The starting design is a 73-residue minibinder that lays two helices against a largely helical surface of its target, a metal sensitive transcriptional repressor from the Terrabacteria group.

Target sequence: MNEHHHHAHENTKLIINRLSRAIGHLESVKKMVEDGRECSEILIQIAAVKSAVNNIGKLILQDHISHCIVNAVETGDKKVLDDLNRAIDQFIK

Starting binder sequence: SAISSLSPATRRYIARSTVAIMISAVKSLMARSEAAEEGASEEEEEEQEEDFRSLLRFIRRKLRLARRLLDPD

Folding the sequences together gives this model.
């Protein structure tokens, strides 16, 4: 990820905080498995972690577009656009 | 191509507008996702996943346009 996509640490802190929360939630789910909790209860928590991670991805995309893509268009840096497009292709199948 | 007949200033203007549209679309999706995050049902999670995939397709289309505006040949 390009170092130039962040100039203020506000979005970085938000992303890290959400990642930390998702990690803690997943650790809790791991403990539920160790403790032999019911499968349906565990699956509900896994779905919640999946949703949280997906939303972190959306935040990263928003941040990248807002800071890195604007600059790439201003400077004519076609490689940044190509790299993001390639990453998106991996998510879409 | 038709893009290559546009002035450099016009191409730059359209590229900036395209980026603004992408930013707006991502912000709109994030606002809906934040409202639903705390109590999302299985049906709501499936809808959010499809919304995200649709956003990615939209962004891909706009990136291709911006790419051509920067290098029309």
């Amino acid at each position: 990820m390009n170092e130039h996509h962040h100039h203020a640490h506000e979005n970085t802190k938000l992303i890290i905080n959400r990642l930390s929360r998702a990690i803690g939630h997943l650790e809790s789910v791991k403990k539920m498995v160790e403790d032999g909790r019911e499968c349906s209860e565990i699956l509900i928590q896994i779905a919640a972690v999946k949703s949280a991670v997906n939303n972190i991805g959306k935040l990263i995309l928003q941040d990248h577009i807002s800071h890195c893509i604007v600059n790439a268009v201003e400077t004519g840096d076609k490689k940044v656009l190509d790299d993001l497009n390639r990453a998106i292709d991996q998510f879409i199948k | 191509s038709a893009i290559s007949s546009l002035s450099p200033a016009t191409r730059r203007y359209i590229a900036r507008s395209t980026v603004a549209i992408m930013i707006s679309a991502v912000k709109s999706l994030m606002a809906r996702s934040e409202a639903a995050e705390e109590g999302a049902s299985e049906e709501e999670e499936e809808e959010q996943e499809e919304d995200f995939r649709s956003l990615l397709r939209f962004i891909r289309r706009k990136l291709r346009l911006a790419r051509r505006l920067l290098d029309p040949d």

All structures and outcomes described here are computed predictions, and real binding may differ.

On the binder's first helix, V19 rests against target I69, V70 and V73, and R16 forms a salt bridge with target E74. Farther along, binder L29, M30 and S33 gather around target K58. The second helix sets L56, I59 and L63 against a hydrophobic strip that includes target I65, L84, I88, F91 and I92, while binder R60 and R67 pair with target D89 and D82. Each trial makes substitutions in the best binder so far, called the template.

Trial 1, A15I+L29V+R57S, scores far below the starting design. In the template, L29 lies against target K58, while A15 and R57 only graze target V73 and I92. The variant cannot be placed reliably on the target, so its contacts offer no explanation. Isoleucine and valine branch close to the backbone and may suit the first helix less well than the residues they replace.

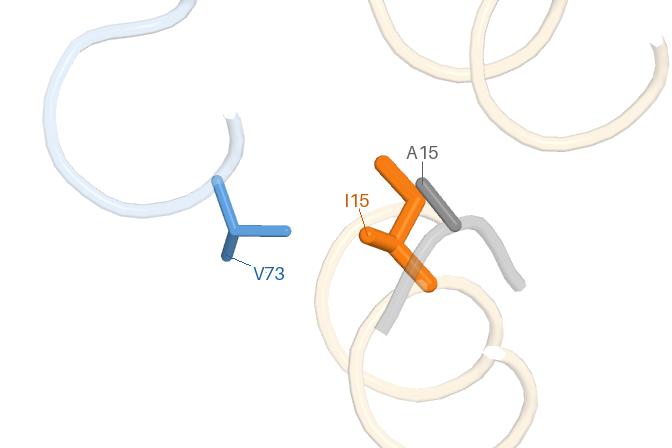
A15I beside target V73, with the old side chain in gray, the new one in orange and the target in blue. Each close-up shows one of several predicted models, with close polar atoms joined by dashes; a bond that most other predictions lack is treated as absent in the text.

In trial 2, E37L+R57W+L70E greatly reduces predicted binding, and no dependable complex emerges. Binder E37 and R57 have only marginal contacts in the template, but L70, at the end of the second helix, leans on target G76 and K78. A carboxylate may be a poor replacement for that nonpolar contact, although the other substitutions could also contribute.

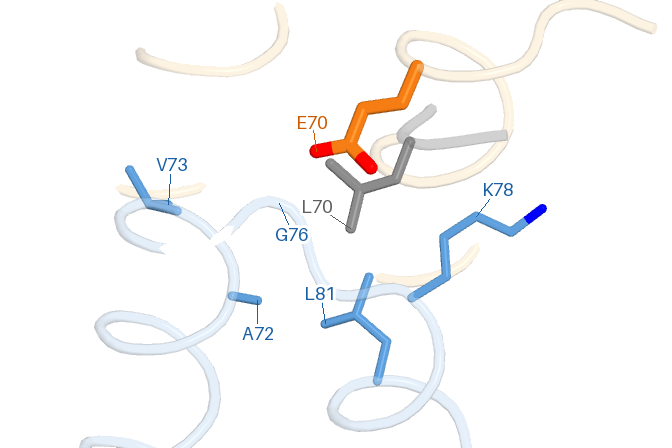
L70E with target A72, V73, G76, K78 and L81.

Trial 3 introduces E49L+L56Q+R67T, and predicted affinity is much lower. The binder's position becomes uncertain. Glutamine puts a polar amide where L56 meets target I88, F91 and I92, and threonine cannot reproduce the salt bridge from R67 to target D82. Either loss could plausibly unseat the second helix.

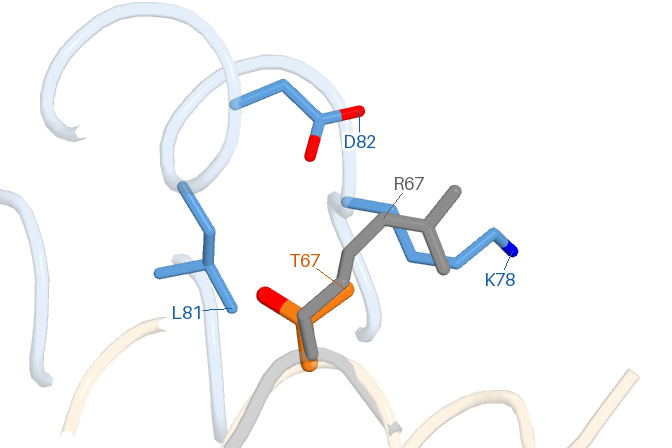
R67T, laid onto the template's pose, near target K78, L81 and D82.

With S28A+Q48E+E49D in trial 4, the modelled interface deteriorates. Binder position 28 has no lasting target contact in either form. D49 gains a hydrogen bond to target N54 and binder L56 gains contact with target L61, while position 48 loses its faint touch on target K58. These contacts do not readily explain the decline, and they show that an added hydrogen bond need not mean a better design.

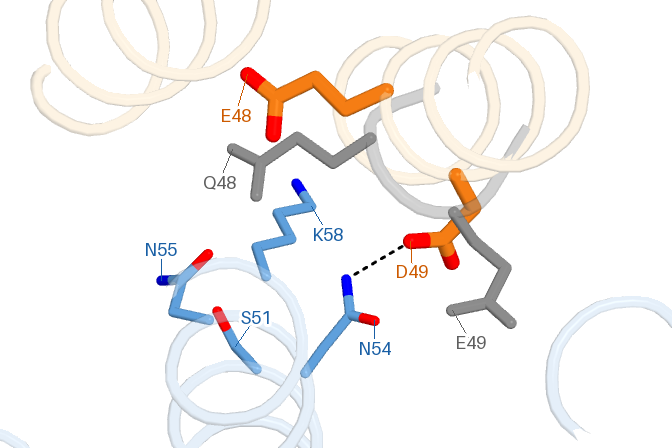
E49D and Q48E with target S51, N54, N55 and K58.

Trial 5 makes the single substitution L63F, which is predicted to weaken binding severely. The template's leucine fits against target L84 and N85, whereas the variant finds no well-defined placement. Both side chains are hydrophobic, so shape is the likely problem: a broad, rigid ring may not fit a space that accommodates leucine.

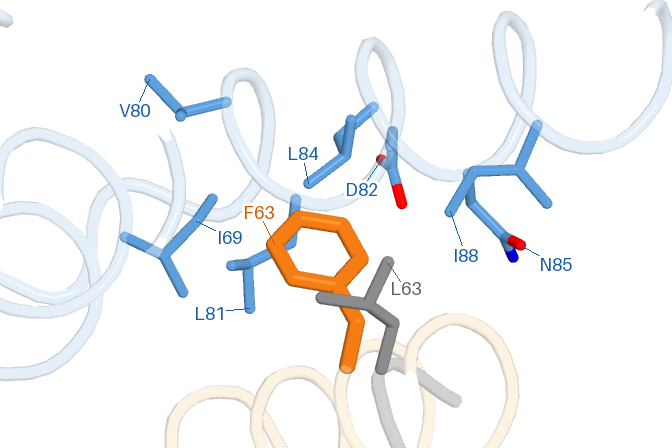
L63F, laid onto the template's pose, among target residues including I69, L81, L84, N85 and I88.

Trial 6, A15F+R16F+Q48T, scores far below the template and leaves the binding geometry unresolved. Phenylalanine at position 16 cannot form the salt bridge to target E74, and a second ring replaces the small alanine beside target V73. Lost charge pairing and crowding are both reasonable explanations.

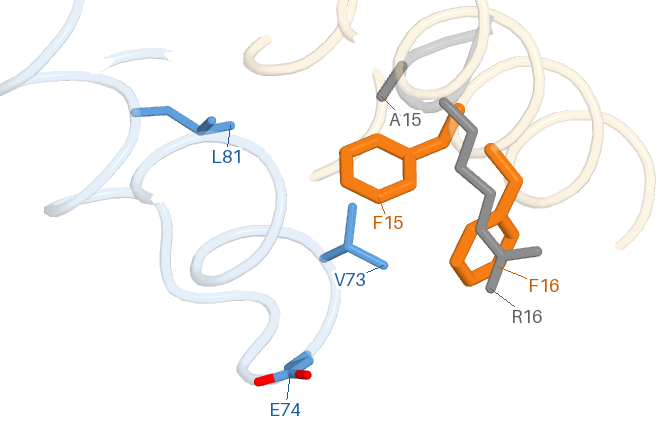
R16F and A15F near target V73, E74 and L81.

In trial 7, I23Q improves predicted binding. The isoleucine, midway along the first helix, lies against target S66 but offers its hydroxyl no partner. Glutamine forms a hydrogen bond with S66 and also rests against target I65. Its polar tip and nonpolar stem appear to suit this mixed surface, and the variant becomes the template.

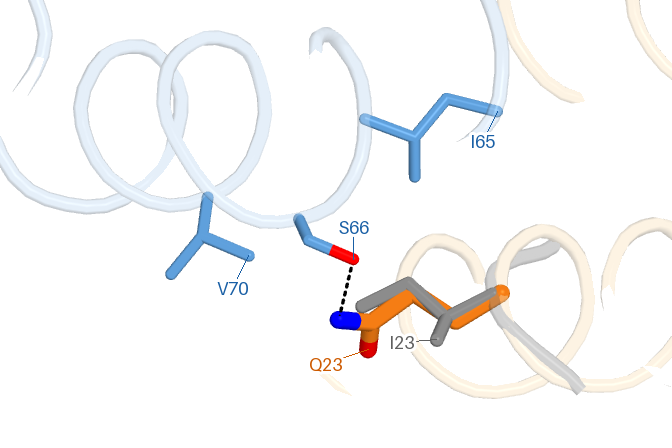
I23Q with target I65, S66 and V70.

Trial 8 applies Q23I+G39E+E42A, and predicted affinity is lower. The restored isoleucine only brushes target I65, S66 and V70, and the hydrogen bond to S66 disappears. So do those from binder S33 to target K58 and from binder R53 to the backbone of target I92. Positions 39 and 42 make no lasting target contact, which, together with trial 7, points to the reversal at position 23 as the likely cause.

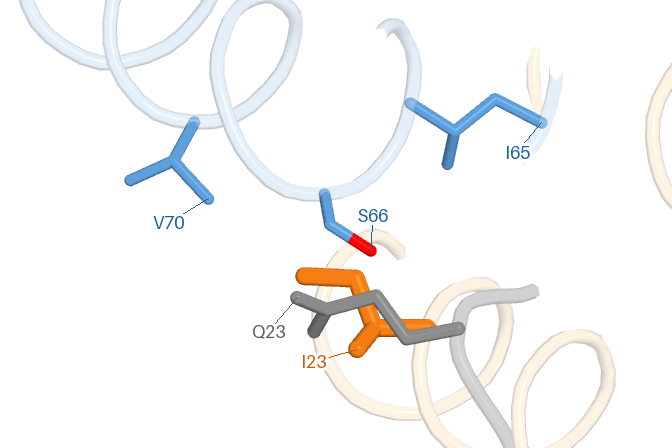
Q23I with target I65, S66 and V70.

S33Q, in trial 9, is predicted to weaken binding. The serine on the first helix forms a hydrogen bond with target K58, but glutamine finds no stable partner. Binder M30 also loses target L59 and binder R53 loses its bond to target I92, although binder E49 gains one to target N54. The longer side chain may fit poorly here and shift the binder.

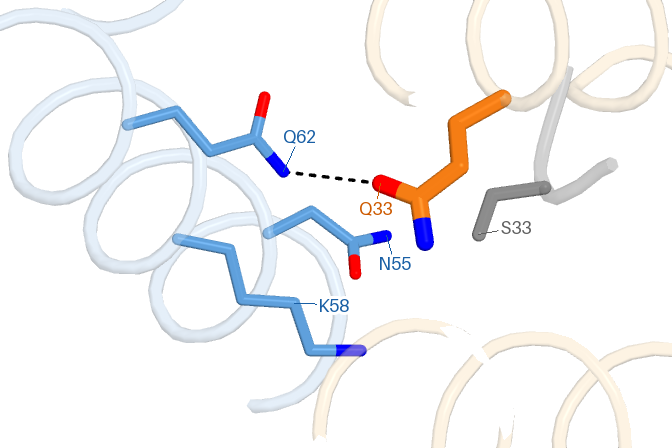
S33Q near target N55, K58 and Q62.

Trial 10 combines K27I+E49R+L56F and scores below the template. Binder E49 forms a salt bridge with target K50 in this template, and arginine turns that pairing into an encounter between positive charges. F56 keeps the leucine's partners and adds target L61, while binder R53 again loses its hydrogen bond. Repulsion is a plausible cause, though the ring's effect cannot be separated from it.

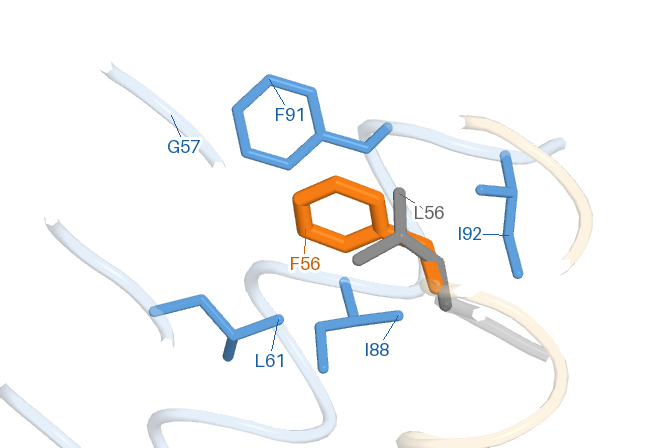
L56F with target G57, L61, I88, F91 and I92.

In trial 11, R16K+V19Y+Q23V sharply reduces predicted binding, leaving no trustworthy arrangement of the two chains. Lysine preserves the positive charge that faces target E74. Tyrosine, however, is much larger than the valine nestled against target I69, V70 and V73, and V23 cannot supply the hydrogen bond to target S66. Crowding and the lost polar contact may act together.

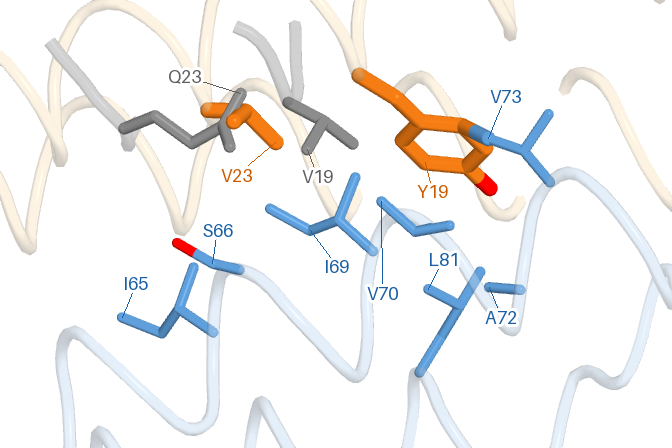
V19Y and Q23V among target residues including I65, S66, I69, V70 and V73.

Trial 12 makes M30V+Q48N, and the modelled interface improves. V30 retains the methionine's contacts with target K58 and L59 and adds target Q62, while position 48 has no lasting contact before or after. The compact valine may fit this surface more neatly, but neither substitution is tested alone. Both pass into the template.

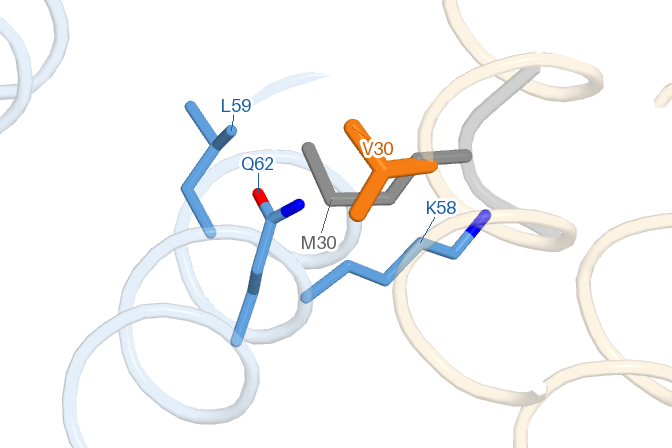
M30V with target K58, L59 and Q62.

With L29S+S33G+R57H in trial 13, predicted affinity is higher. Where leucine simply lies against target K58, S29 keeps contact and adds hydrogen bonds, including one involving the backbone. G33 exchanges the serine's bond to K58 for a backbone hydrogen bond with target N55, and H57 settles against target I92. Binder N48 now bonds to target N55 and K58, and binder E45 reaches target S51, although Q23 loses contact with target I65. Smaller side chains at positions 29 and 33 may let the helices approach more closely, which would also fit the result of S33Q. All three substitutions are carried forward.

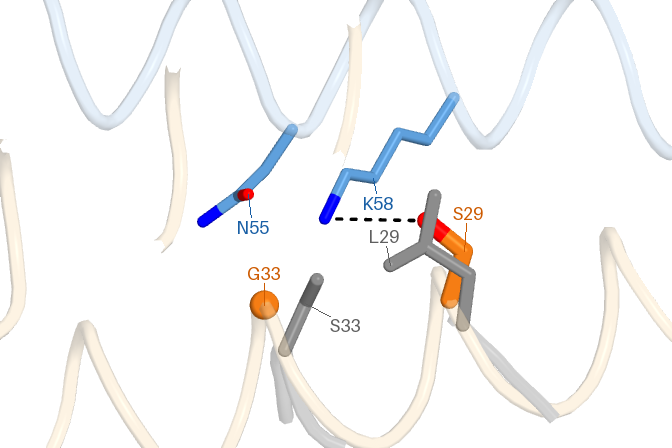
L29S and S33G beside target N55 and K58.

Trial 14, S4E+E42P+E45F, is predicted to strengthen binding. Early in the second helix, E45 touches target A47 and S51, and F45 covers both along with target A48. These small residues probably offer a flat surface better suited to a ring than to a charge. Binder N48 gains a hydrogen bond to target S51, while V30 loses target Q62. E4 and P42 have no lasting target contacts but could affect the binder's own shape, so the gain belongs to the set, and all three join the template.

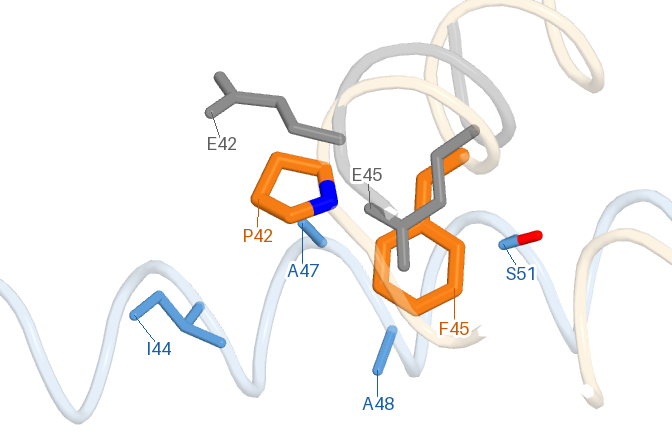
E45F and E42P with target I44, A47, A48 and S51.

In trial 15, R60I+L63H, the modelled interface deteriorates greatly. I60 still touches target I88 but gives up the salt bridge to target D89. H63 keeps the leucine's contacts with target I69, L84 and N85 and adds L81, while binder I59 shifts from target I88 to L61. A polar ring in these mostly hydrophobic surroundings is probably costly despite its contacts, and the missing salt bridge may compound the loss.

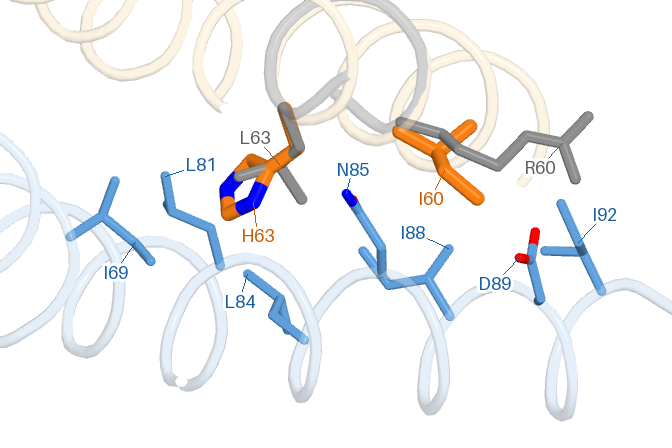
L63H and R60I among target residues including I69, L81, L84, I88 and D89.

Trial 16 introduces V26T+E37V+F52L, and predicted binding is reduced. T26 keeps the valine's contacts with target L61 and Q62. V37 loses the glutamate's contact with target A52 and its hydrogen bond to target N55. L52 still meets target N54, K58 and F91 but no longer reaches G57, where the absence of a side chain probably leaves room for a ring. Binder Q23 and V30 regain contacts with target I65 and Q62, apparently without making up for these losses.

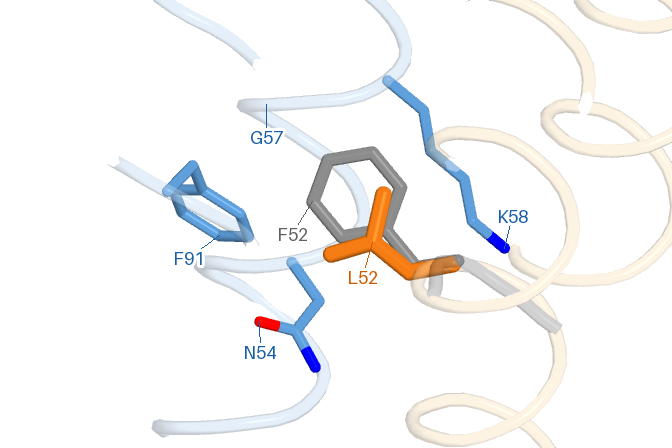
F52L with target N54, G57, K58 and F91.

The best design overall is the one from trial 14, which scores far above the start and has a confidently predicted interface. It carries S4E+I23Q+L29S+M30V+S33G+E42P+E45F+Q48N+R57H.

Final binder sequence: SAIESLSPATRRYIARSTVAIMQSAVKSSVARGEAAEEGASPEEFEENEEDFRSLLHFIRRKLRLARRLLDPD

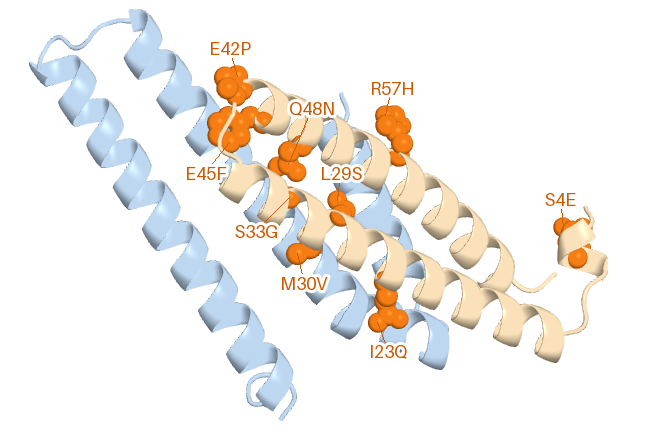
The final complex, with the target in pale blue, the binder in pale orange and the side chains that differ from the start as orange spheres.

Against this target, the predictions favor a closely fitted hydrophobic core. Binder V19 meets target I69, V70 and V73, while binder L56, I59 and L63 cover the strip around target L84, I88 and I92. Aromatic rings suit binder positions 45 and 52, where they lie over target alanines and a glycine. Around this core, the favored design has complementary charges, with binder R16, R60 and R67 facing target E74, D89 and D82, and binder E34, E49 and D51 facing target R18, K50 and K58.

Near target N55 and K58, the predictions favor small residues and hydrogen bonding: serine at binder position 29 and glycine at 33, beside a compact V30 and supported by E37 and N48. Glutamine is preferred to isoleucine at position 23, although it is not among the final design's steady contacts. Most of these preferences come from grouped substitutions and remain inferences. The clearest things to avoid are phenylalanine at position 63 and glutamine at 33, and the grouped trials also caution against bulk at 15 and 19, polar side chains at 56, 63 and 70, and breaking the salt bridges.